Engineer: The target is a DUF5602 domain-containing protein from Paenibacillus, possibly just one domain of it.

Target sequence: MPKGTVQLEPVVIPAMGEHWANPTDLPSGPIYGVYNDKLVFIEYMISQQDFQDGKSFENLQGMKGLPSPPIVQSDIGFMPKGHPGFEIPHFDLHYYFISDEEQQLIK

Starting antibody Fv, with heavy (H:) and light (L:) chains each numbered sequentially: VH: EVQLQQSGPELVKPGASVKMSCKASGYNFEFHTMHWVKQKPGQGLEWIGFIYVYYDLIKYNEKFKGKATLTSDKSSSTAYMELSSLTSKDSAVYYCARRGAWGRHDSYWGQGTTLTVSS VL: DVLMTQTPLSLPVSLGDQASISCRSSQSLLRSDGYNFLEWYLQKPGQSPKLLIYKASNRASGVPDRFSGSGSGTDFTLKISRVEAEDLGVYYCFQLRNNRRTFGGGTKLEIK

Predicted complex (target, then binder):
């Protein structure tokens, strides 16, 4: 993981693992999912308001200084009420480095 | 203006069960852990467990597995704790407390619910 | 489970004294990134506990700078540089390293 990332809370979340980020990169990310010291995903968050305003996000940082594992799936999800850590309507962009089946094994 | 309003005092007989509540307001109930803590009169604090509604995640202190059951009702922003097979050792004040997520360190506590188990 | 041992159990002081409370855990609370999963709480008589210190050394919002936390790993200390009447009560350390949480036994800060 990049230097300066810290675990954002002391729990393992099912199907996602631990959430790690540099606090100065929040809320937009990158946020790293980690389980058993392996990278599970990279996540970015884009507010609904920024999307409606037509804001562009270019050259997103996420993988510099990491092994380059292949992305095996990706999700763009809308969180109409937000979620822990970003409690306004927004989109989560997840790039996963493990399969959906492997995610379901994270308990 | 975060508030945690706990249900009123309970007087129950040994062997019974009791279910107490903690109604949350002023924040997004499901986005924060809700913890339960026991304090016997004149004694220290003992962590029972937490519920994290958004993730359907419940964790217990091993000492309270089988004794305490944590549930919630998201529509009413209310957390519940049921204590079973009550004995005099369960007589205590029980607090609910909210903790933040993602490195937030806010901590808000309810007023406590006094449970008395008496024959 | 992680055991938390506080000393002393009772700490009589005069107003204006420095007070020092020790907390020891049975397992390290230090993560590889330098994060210590240790908090301090104060419970004043008749009140719910309030957070004083998080991450072993960071003061919570509104906590006076006469409170300071230090230590790492298994040994932690809370210091009050000049005790005031409003500081009286019971202090608890609290560990949250893994999915289990543990309070220390408490230290009662009281007037001599």
């Amino acid at each position: 993981m990049p230097k300066g990332t810290v675990q954002l809370e002391p729990v393992v979340i099912p199907a996602m693992g631990e959430h790690w980020a540099n606090p100065t990169d929040l809320p937009s990310g990158p946020i790293y999912g980690v389980y058993n010291d392996k990278l599970v995903f990279i996540e970015y968050m884009i507010s609904q308001q920024d999307f409606q305003d037509g804001k562009s996000f270019e050259n997103l940082q996420g993988m510099k200084g990491l092994p380059s594992p292949p992305i095996v799936q990706s999700d763009i999800g809308f969180m109409p009420k937000g979620h822990p850590g970003f409690e306004i309507p927004h989109f989560d962009l997840h790039y996963y480095f493990i399969s959906d089946e492997e995610q379901q094994l994270i308990k | 203006e975060v508030q945690l309003q706990q249900s009123g005092p309970e007087l129950v007989k040994p062997g019974a069960s009791v279910k107490m509540s903690c109604k949350a307001s002023g924040y997004n109930f499901e986005f924060h852990t809700m913890h339960w803590v026991k304090q016997k009169p004149g004694q220290g604090l003992e962590w029972i467990g937490f519920i994290y509604v958004y993730y359907d995640l419940i964790k217990y202190n091993e000492k309270f597995k089988g004794k305490a059951t944590l549930t919630s009702d998201k529509s009413s922003s209310t957390a519940y704790m049921e204590l079973s097979s009550l004995t005099s050792k369960d007589s205590a004040v029980y607090y609910c407390a909210r903790r933040g997520a993602w490195g937030r360190h806010d901590s808000y506590w309810g007023q406590g619910t006094t449970l008395t188990v008496s024959s | 489970d992680v055991l938390m041992t506080q000393t002393p159990l009772s700490l009589p002081v005069s107003l204006g004294d420095q007070a020092s409370i020790s907390c020891r855990s049975s397992q390290s609370l230090l993560r590889s990134d330098g994060y210590n999963f240790l908090e301090w709480y104060l419970q004043k008589p008749g009140q719910s506990p309030k957070l004083l210190i998080y991450k072993a050394s960071n003061r919570a919002s509104g906590v006076p700078d006469r409170f300071s936390g230090s230590g790492s790993g298994t040994d932690f200390t809370l210091k009050i540089s000049r005790v005031e009447a409003e500081d009286l009560g019971v202090y608890y350390c609290f560990q949250l390293r893994n999915n289990r949480r543990t309070f220390g036994g408490g230290t009662k800060l009281e007037i001599k």

Analyst: Every structure and outcome here is a computational prediction, not a measurement.

Engineer: If we swap in H:Phe31Gly, does the binder hold onto the target any differently?

Analyst: Not really; predicted binding is about the same, so the parent sequence stays. In CDR-H1, the phenylalanine lies against the target's Gly82, His83, Pro84 and Glu87, whereas glycine only grazes Glu9 and Pro84. Target Glu9 trades its hydrogen bond with H:Tyr52 for bonds with H:His32 and H:Thr33, which may offset the lost ring.

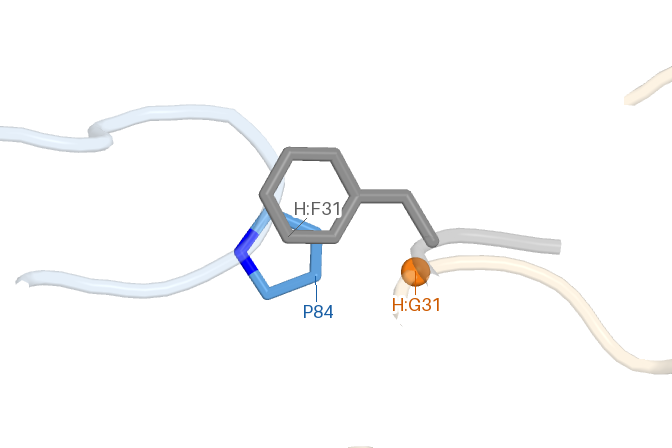
H:Phe31Gly near target Pro84, with the old binder overlaid on the new pose, the old side chain gray, the new orange and target residues blue. The close-ups each come from a single predicted structure, whose polar contacts are dashed; the text goes by what most predictions agree on, which may be fewer bonds.

Engineer: Rate L:Arg31Lys as positive, negative or null for affinity.

Analyst: Positive, by prediction, and this mutant becomes the parent sequence. The CDR-L1 arginine rests against target Trp20, while lysine forms a salt bridge with Glu18 and a hydrogen bond to Gln7. The charge is unchanged, so the gain probably comes from placing it better. H:Trp102 also adjusts, gaining Glu9 but losing His83 and its bond to the Pro84 backbone.

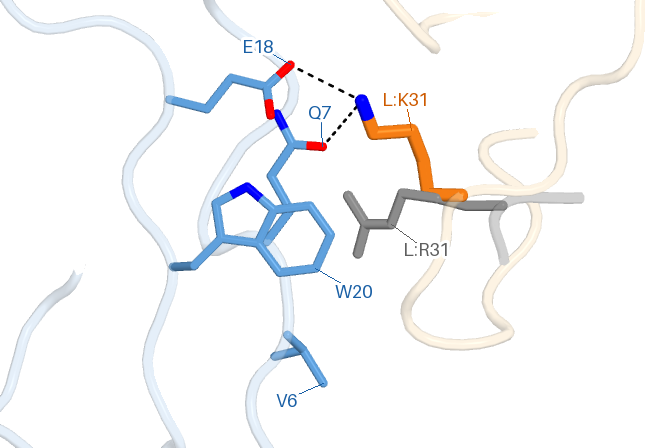
L:Arg31Lys with target Val6, Gln7, Glu18 and Trp20.

Engineer: Does L:Arg101Met reduce binding?

Analyst: Yes, sharply in the prediction. This CDR-L3 arginine hydrogen-bonds to the backbone of target Pro10. Methionine's side chain cannot donate that bond and only brushes Pro10 and Val11. The pose shifts, suggesting that the arginine helps position the antibody.

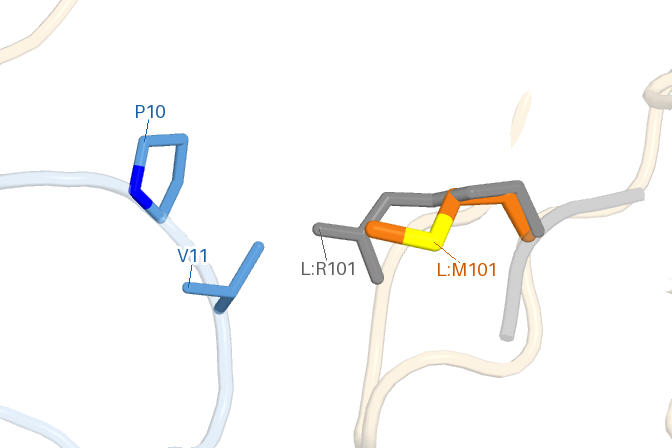
L:Arg101Met near target Pro10 and Val11, with the old binder overlaid on the new pose.

Engineer: Does L:Leu96Ile change the hold?

Analyst: Not really; it is modelled as about the same, and we keep leucine. Both sit against target Pro10 from CDR-L3, so a similarly sized hydrophobic group seems to serve equally well.

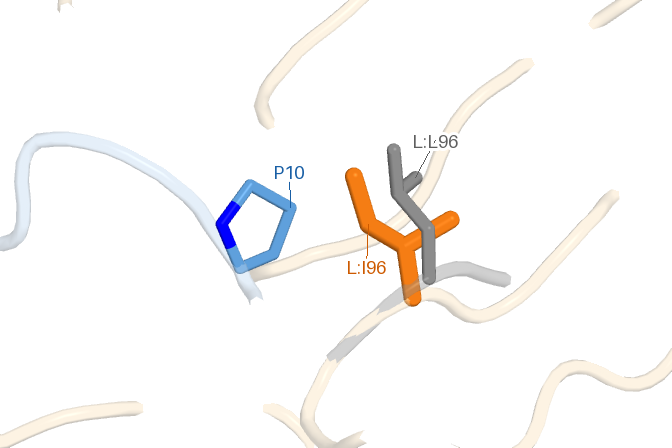
L:Leu96Ile beside target Pro10.

Engineer: How would you rate L:Ser32Asp?

Analyst: Negative for predicted affinity. The CDR-L1 serine skims target Trp20, aspartate finds no stable partner, and neighbouring L:Lys31 loses its bond to Gln7. The added negative charge may disturb that lysine's placement.

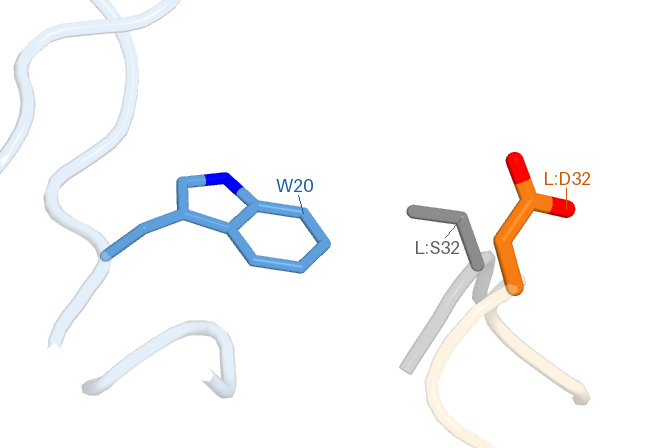
L:Ser32Asp near target Trp20.

Engineer: Does H:Phe31Tyr weaken binding?

Analyst: Yes, it is predicted to. In the current parent sequence, phenylalanine covers target Lys81 through Pro84, plus Glu87. Tyrosine gives up Lys81 and Gly82, and H:His32 switches its hydrogen bond from Glu87 to Glu9. The extra hydroxyl may keep the ring from settling in the same place.

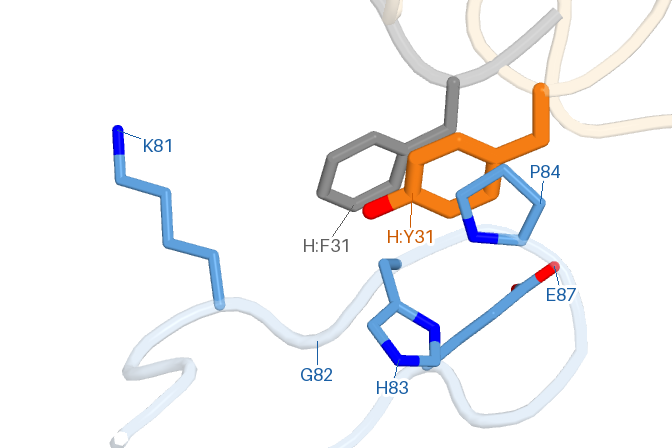
H:Phe31Tyr with target Lys81, Gly82, His83, Pro84 and Glu87.

Engineer: With H:Gly103Asp, is the hold any different?

Analyst: Yes, the modelled hold weakens. The CDR-H3 glycine lightly touches target Leu8, and aspartate makes no lasting contact. Next door, H:Trp102 loses Glu9, His19 and Ile31, so glycine's small size or flexibility probably helps seat the tryptophan.

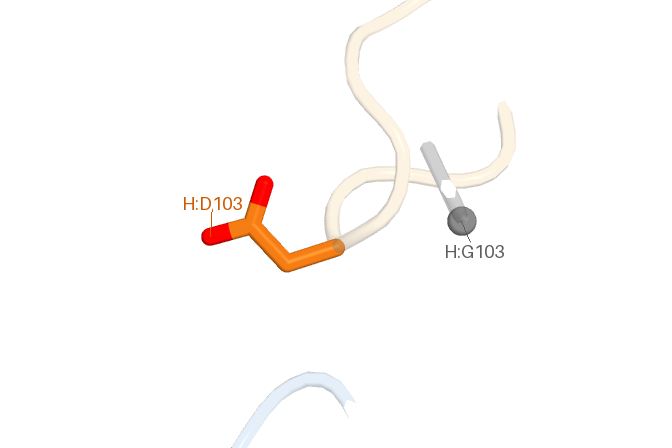
H:Gly103Asp, with the old binder overlaid on the new pose and no target residue close enough to draw.

Engineer: Is H:Asn28Asp positive, negative or null?

Analyst: Strongly negative in the prediction. The neutral CDR-H1 asparagine lies against target Glu87. Aspartate has nearly the same shape but brings a negative charge next to that glutamate, making repulsion the likely cause.

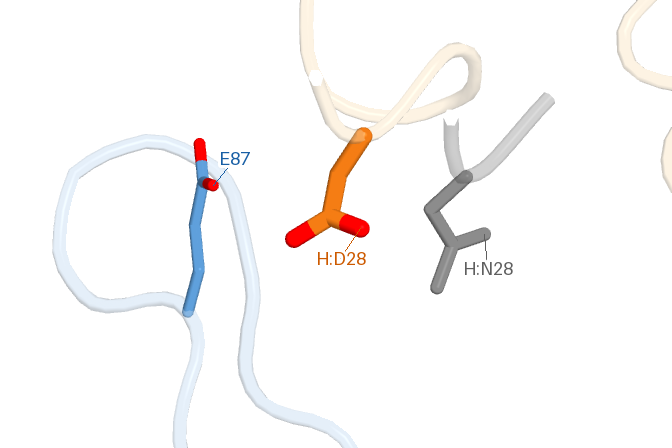
H:Asn28Asp beside target Glu87.

Engineer: Does L:Leu96Gly reduce binding?

Analyst: Yes, the computed loss is large. Glycine abandons leucine's contact with target Pro10, and the heavy chain's hydrogen bonds to Glu9 and Glu87 rearrange. Since isoleucine is tolerated, hydrophobic bulk appears to be what this position needs.

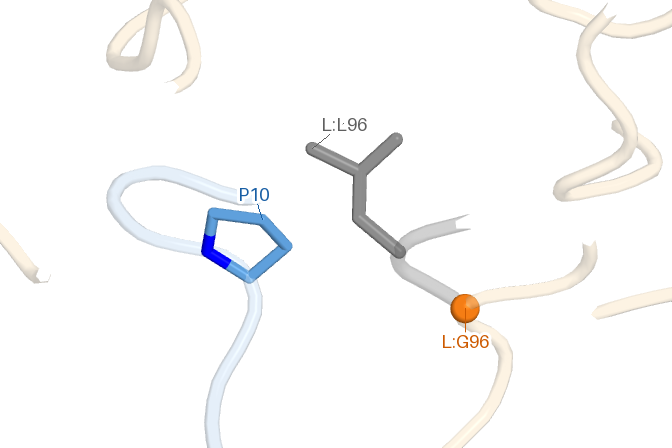
L:Leu96Gly near target Pro10.

Engineer: If we swap in H:Tyr52Phe, does the hold change?

Analyst: Yes, it is expected to loosen. Either ring in CDR-H2 contacts target Glu9, Val11, Ile13 and Pro84, but only tyrosine hydrogen-bonds to Glu9, which points to the hydroxyl as useful. H:Trp102 also loses Glu9, and L:Lys31 its bond to Gln7.

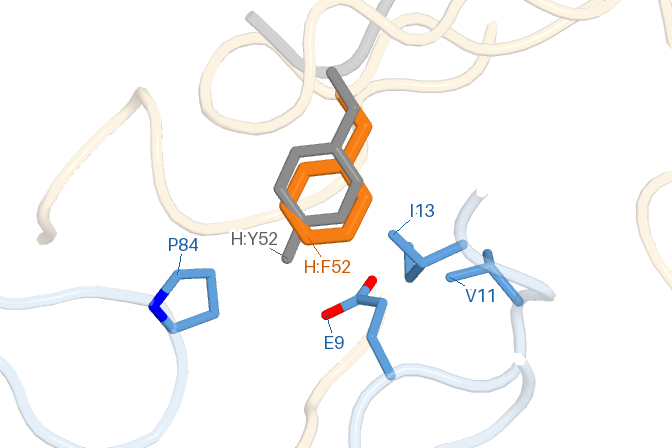
H:Tyr52Phe with target Glu9, Val11, Ile13 and Pro84.

Engineer: Rate H:Trp102Thr for affinity.

Analyst: Negative, as modelled. The CDR-H3 tryptophan fits among target Leu8, Glu9, His19, Leu26, Ile31, Met45, Pro84 and Gly85, and hydrogen-bonds to Glu9. Threonine reaches only Leu8 and Pro23. It is presumably too small for this largely hydrophobic site, and new bonds from H:Thr33 to Glu9 do not make up the difference.

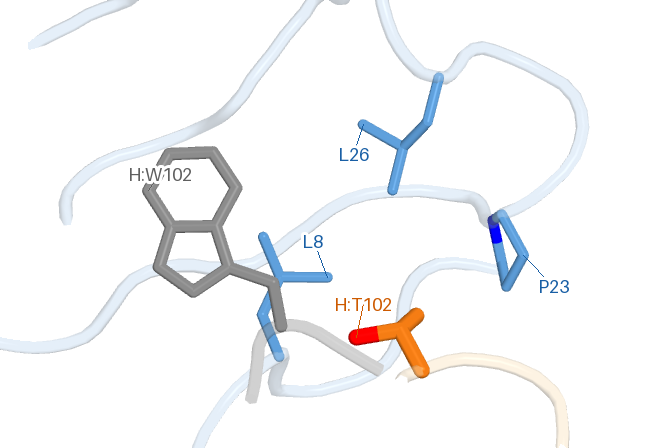
H:Trp102Thr with target Leu8, Pro23 and Leu26, the old binder overlaid on the new pose.

Engineer: Does H:Tyr54Arg lower binding?

Analyst: Yes, predicted binding falls steeply. The CDR-H2 tyrosine lies against target His83 and Pro84. Arginine exchanges that for a hydrogen bond to the Gly82 backbone, and adjacent H:Tyr55 loses Pro84 too. A polar link seems a poor substitute for a ring against these cyclic side chains.

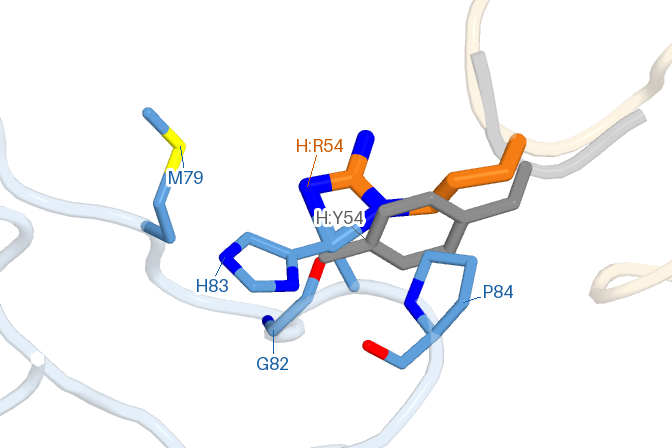
H:Tyr54Arg with target Met79, Gly82, His83 and Pro84, the old binder overlaid on the new pose.

Engineer: Does H:Phe50Trp hold on any differently?

Analyst: Yes, the computed hold is far weaker. This CDR-H2 phenylalanine only grazes target Val11, and tryptophan contacts it more fully. However, H:Tyr52 loses its bond to Glu9, and H:Trp102 loses Glu9 and His19. The larger ring may push more valuable contacts out of place.

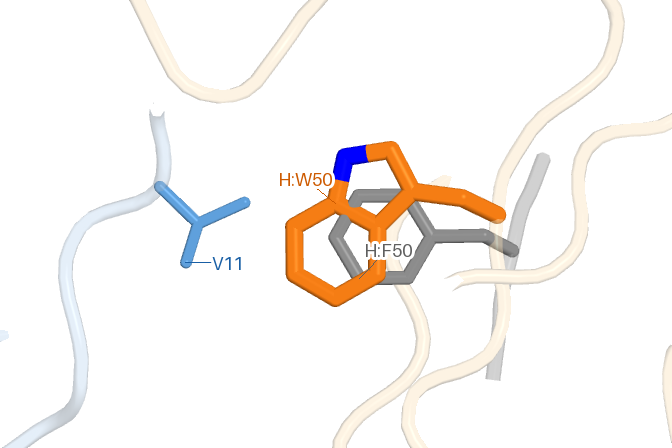
H:Phe50Trp beside target Val11.

Engineer: What is your rating for H:Tyr54Gly?

Analyst: Strongly negative for predicted affinity. Glycine gives up target His83 and scarcely reaches Pro84, while H:His32 and H:Tyr52 lose their bonds to Glu87 and Glu9. Together with the arginine mutant, this suggests that the ring itself matters.

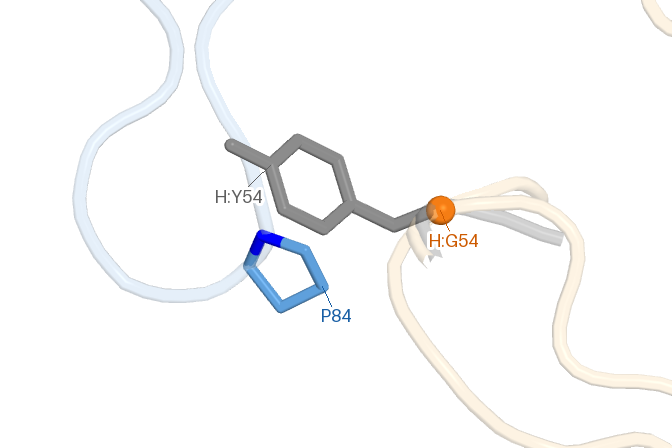
H:Tyr54Gly near target Pro84, with the old binder overlaid on the new pose.

Engineer: Does H:Phe31Ala reduce binding?

Analyst: Yes, by a large predicted margin. Of the target contacts running from Lys81 to Glu87, alanine keeps only Pro84. Lost bulk cannot be the whole story, because glycine is tolerated in the starting sequence, with a similar rearrangement around Glu9. The parent sequences differ, and the contacts do not explain the contrast.

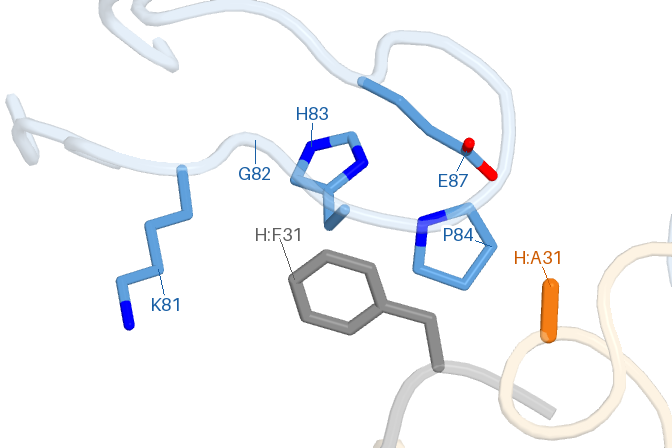
H:Phe31Ala with target Lys81, Gly82, His83, Pro84 and Glu87.

Engineer: If we swap in H:His32Tyr, is the hold different?

Analyst: Yes, it is predicted to hold on better, and this mutant becomes the parent sequence. The CDR-H1 histidine hydrogen-bonds to target Glu87. Tyrosine preserves that bond and also lies against the glutamate, so the added surface contact plausibly supplies the gain.

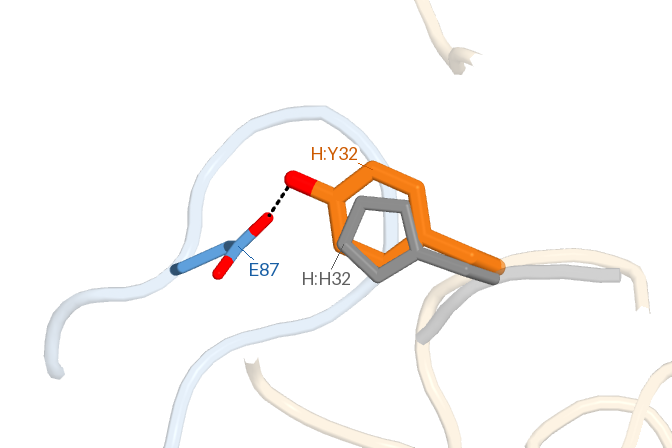
H:His32Tyr beside target Glu87.

Engineer: Rate H:Tyr52Arg as positive, negative or null.

Analyst: Strongly negative, by prediction. Arginine forms a salt bridge with target Glu9 but surrenders tyrosine's contacts with Val11, Ile13 and Pro84. H:Asn28 also loses Glu87, and L:Asn99 loses Val11. Taken with the phenylalanine mutant, this suggests that the position needs both ring and hydroxyl.

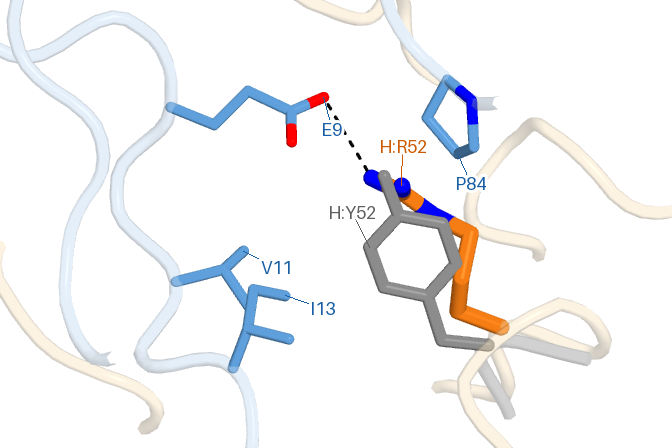
H:Tyr52Arg with target Glu9, Val11, Ile13 and Pro84.

Engineer: Which design comes out best overall?

Analyst: The one carrying L:Arg31Lys + H:His32Tyr. Its predicted binding is far better than that of the starting design, and its interface is modelled with confidence.

Final sequence: VH: EVQLQQSGPELVKPGASVKMSCKASGYNFEFYTMHWVKQKPGQGLEWIGFIYVYYDLIKYNEKFKGKATLTSDKSSSTAYMELSSLTSKDSAVYYCARRGAWGRHDSYWGQGTTLTVSS VL: DVLMTQTPLSLPVSLGDQASISCRSSQSLLKSDGYNFLEWYLQKPGQSPKLLIYKASNRASGVPDRFSGSGSGTDFTLKISRVEAEDLGVYYCFQLRNNRRTFGGGTKLEIK

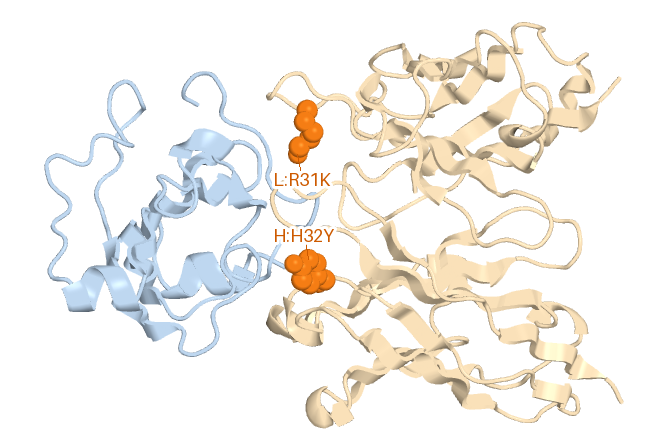
The final complex, with the target pale blue, the binder pale orange and the side chains that differ from the start as orange spheres.

Engineer: What does this target want from a binder?

Analyst: The predictions favor aromatic rings around the target's Lys81 to Glu87 loop and the nearby hydrophobic surface. H:Tyr54 covers His83 and Pro84, H:Tyr52 spans Val11, Ile13 and Pro84 while bonding to Glu9, and H:Trp102 fills the site by Leu8, Leu26 and Ile31, with H:Gly103 beside it. H:Phe31 is the safest choice at its position, though glycine leaves its role uncertain. Target Pro10 suits leucine or isoleucine at L:96, with L:Arg101 bonding to its backbone.

The other glutamates favor well-placed partners: L:Lys31 for Glu18, and neutral H:Asn28 and H:Tyr32 for Glu87. The predictions argue against aspartate at H:28, H:103 or L:32, a larger ring at H:50, and trading the tyrosines at H:52 or H:54 for arginine, even when that offers a new salt bridge or hydrogen bond.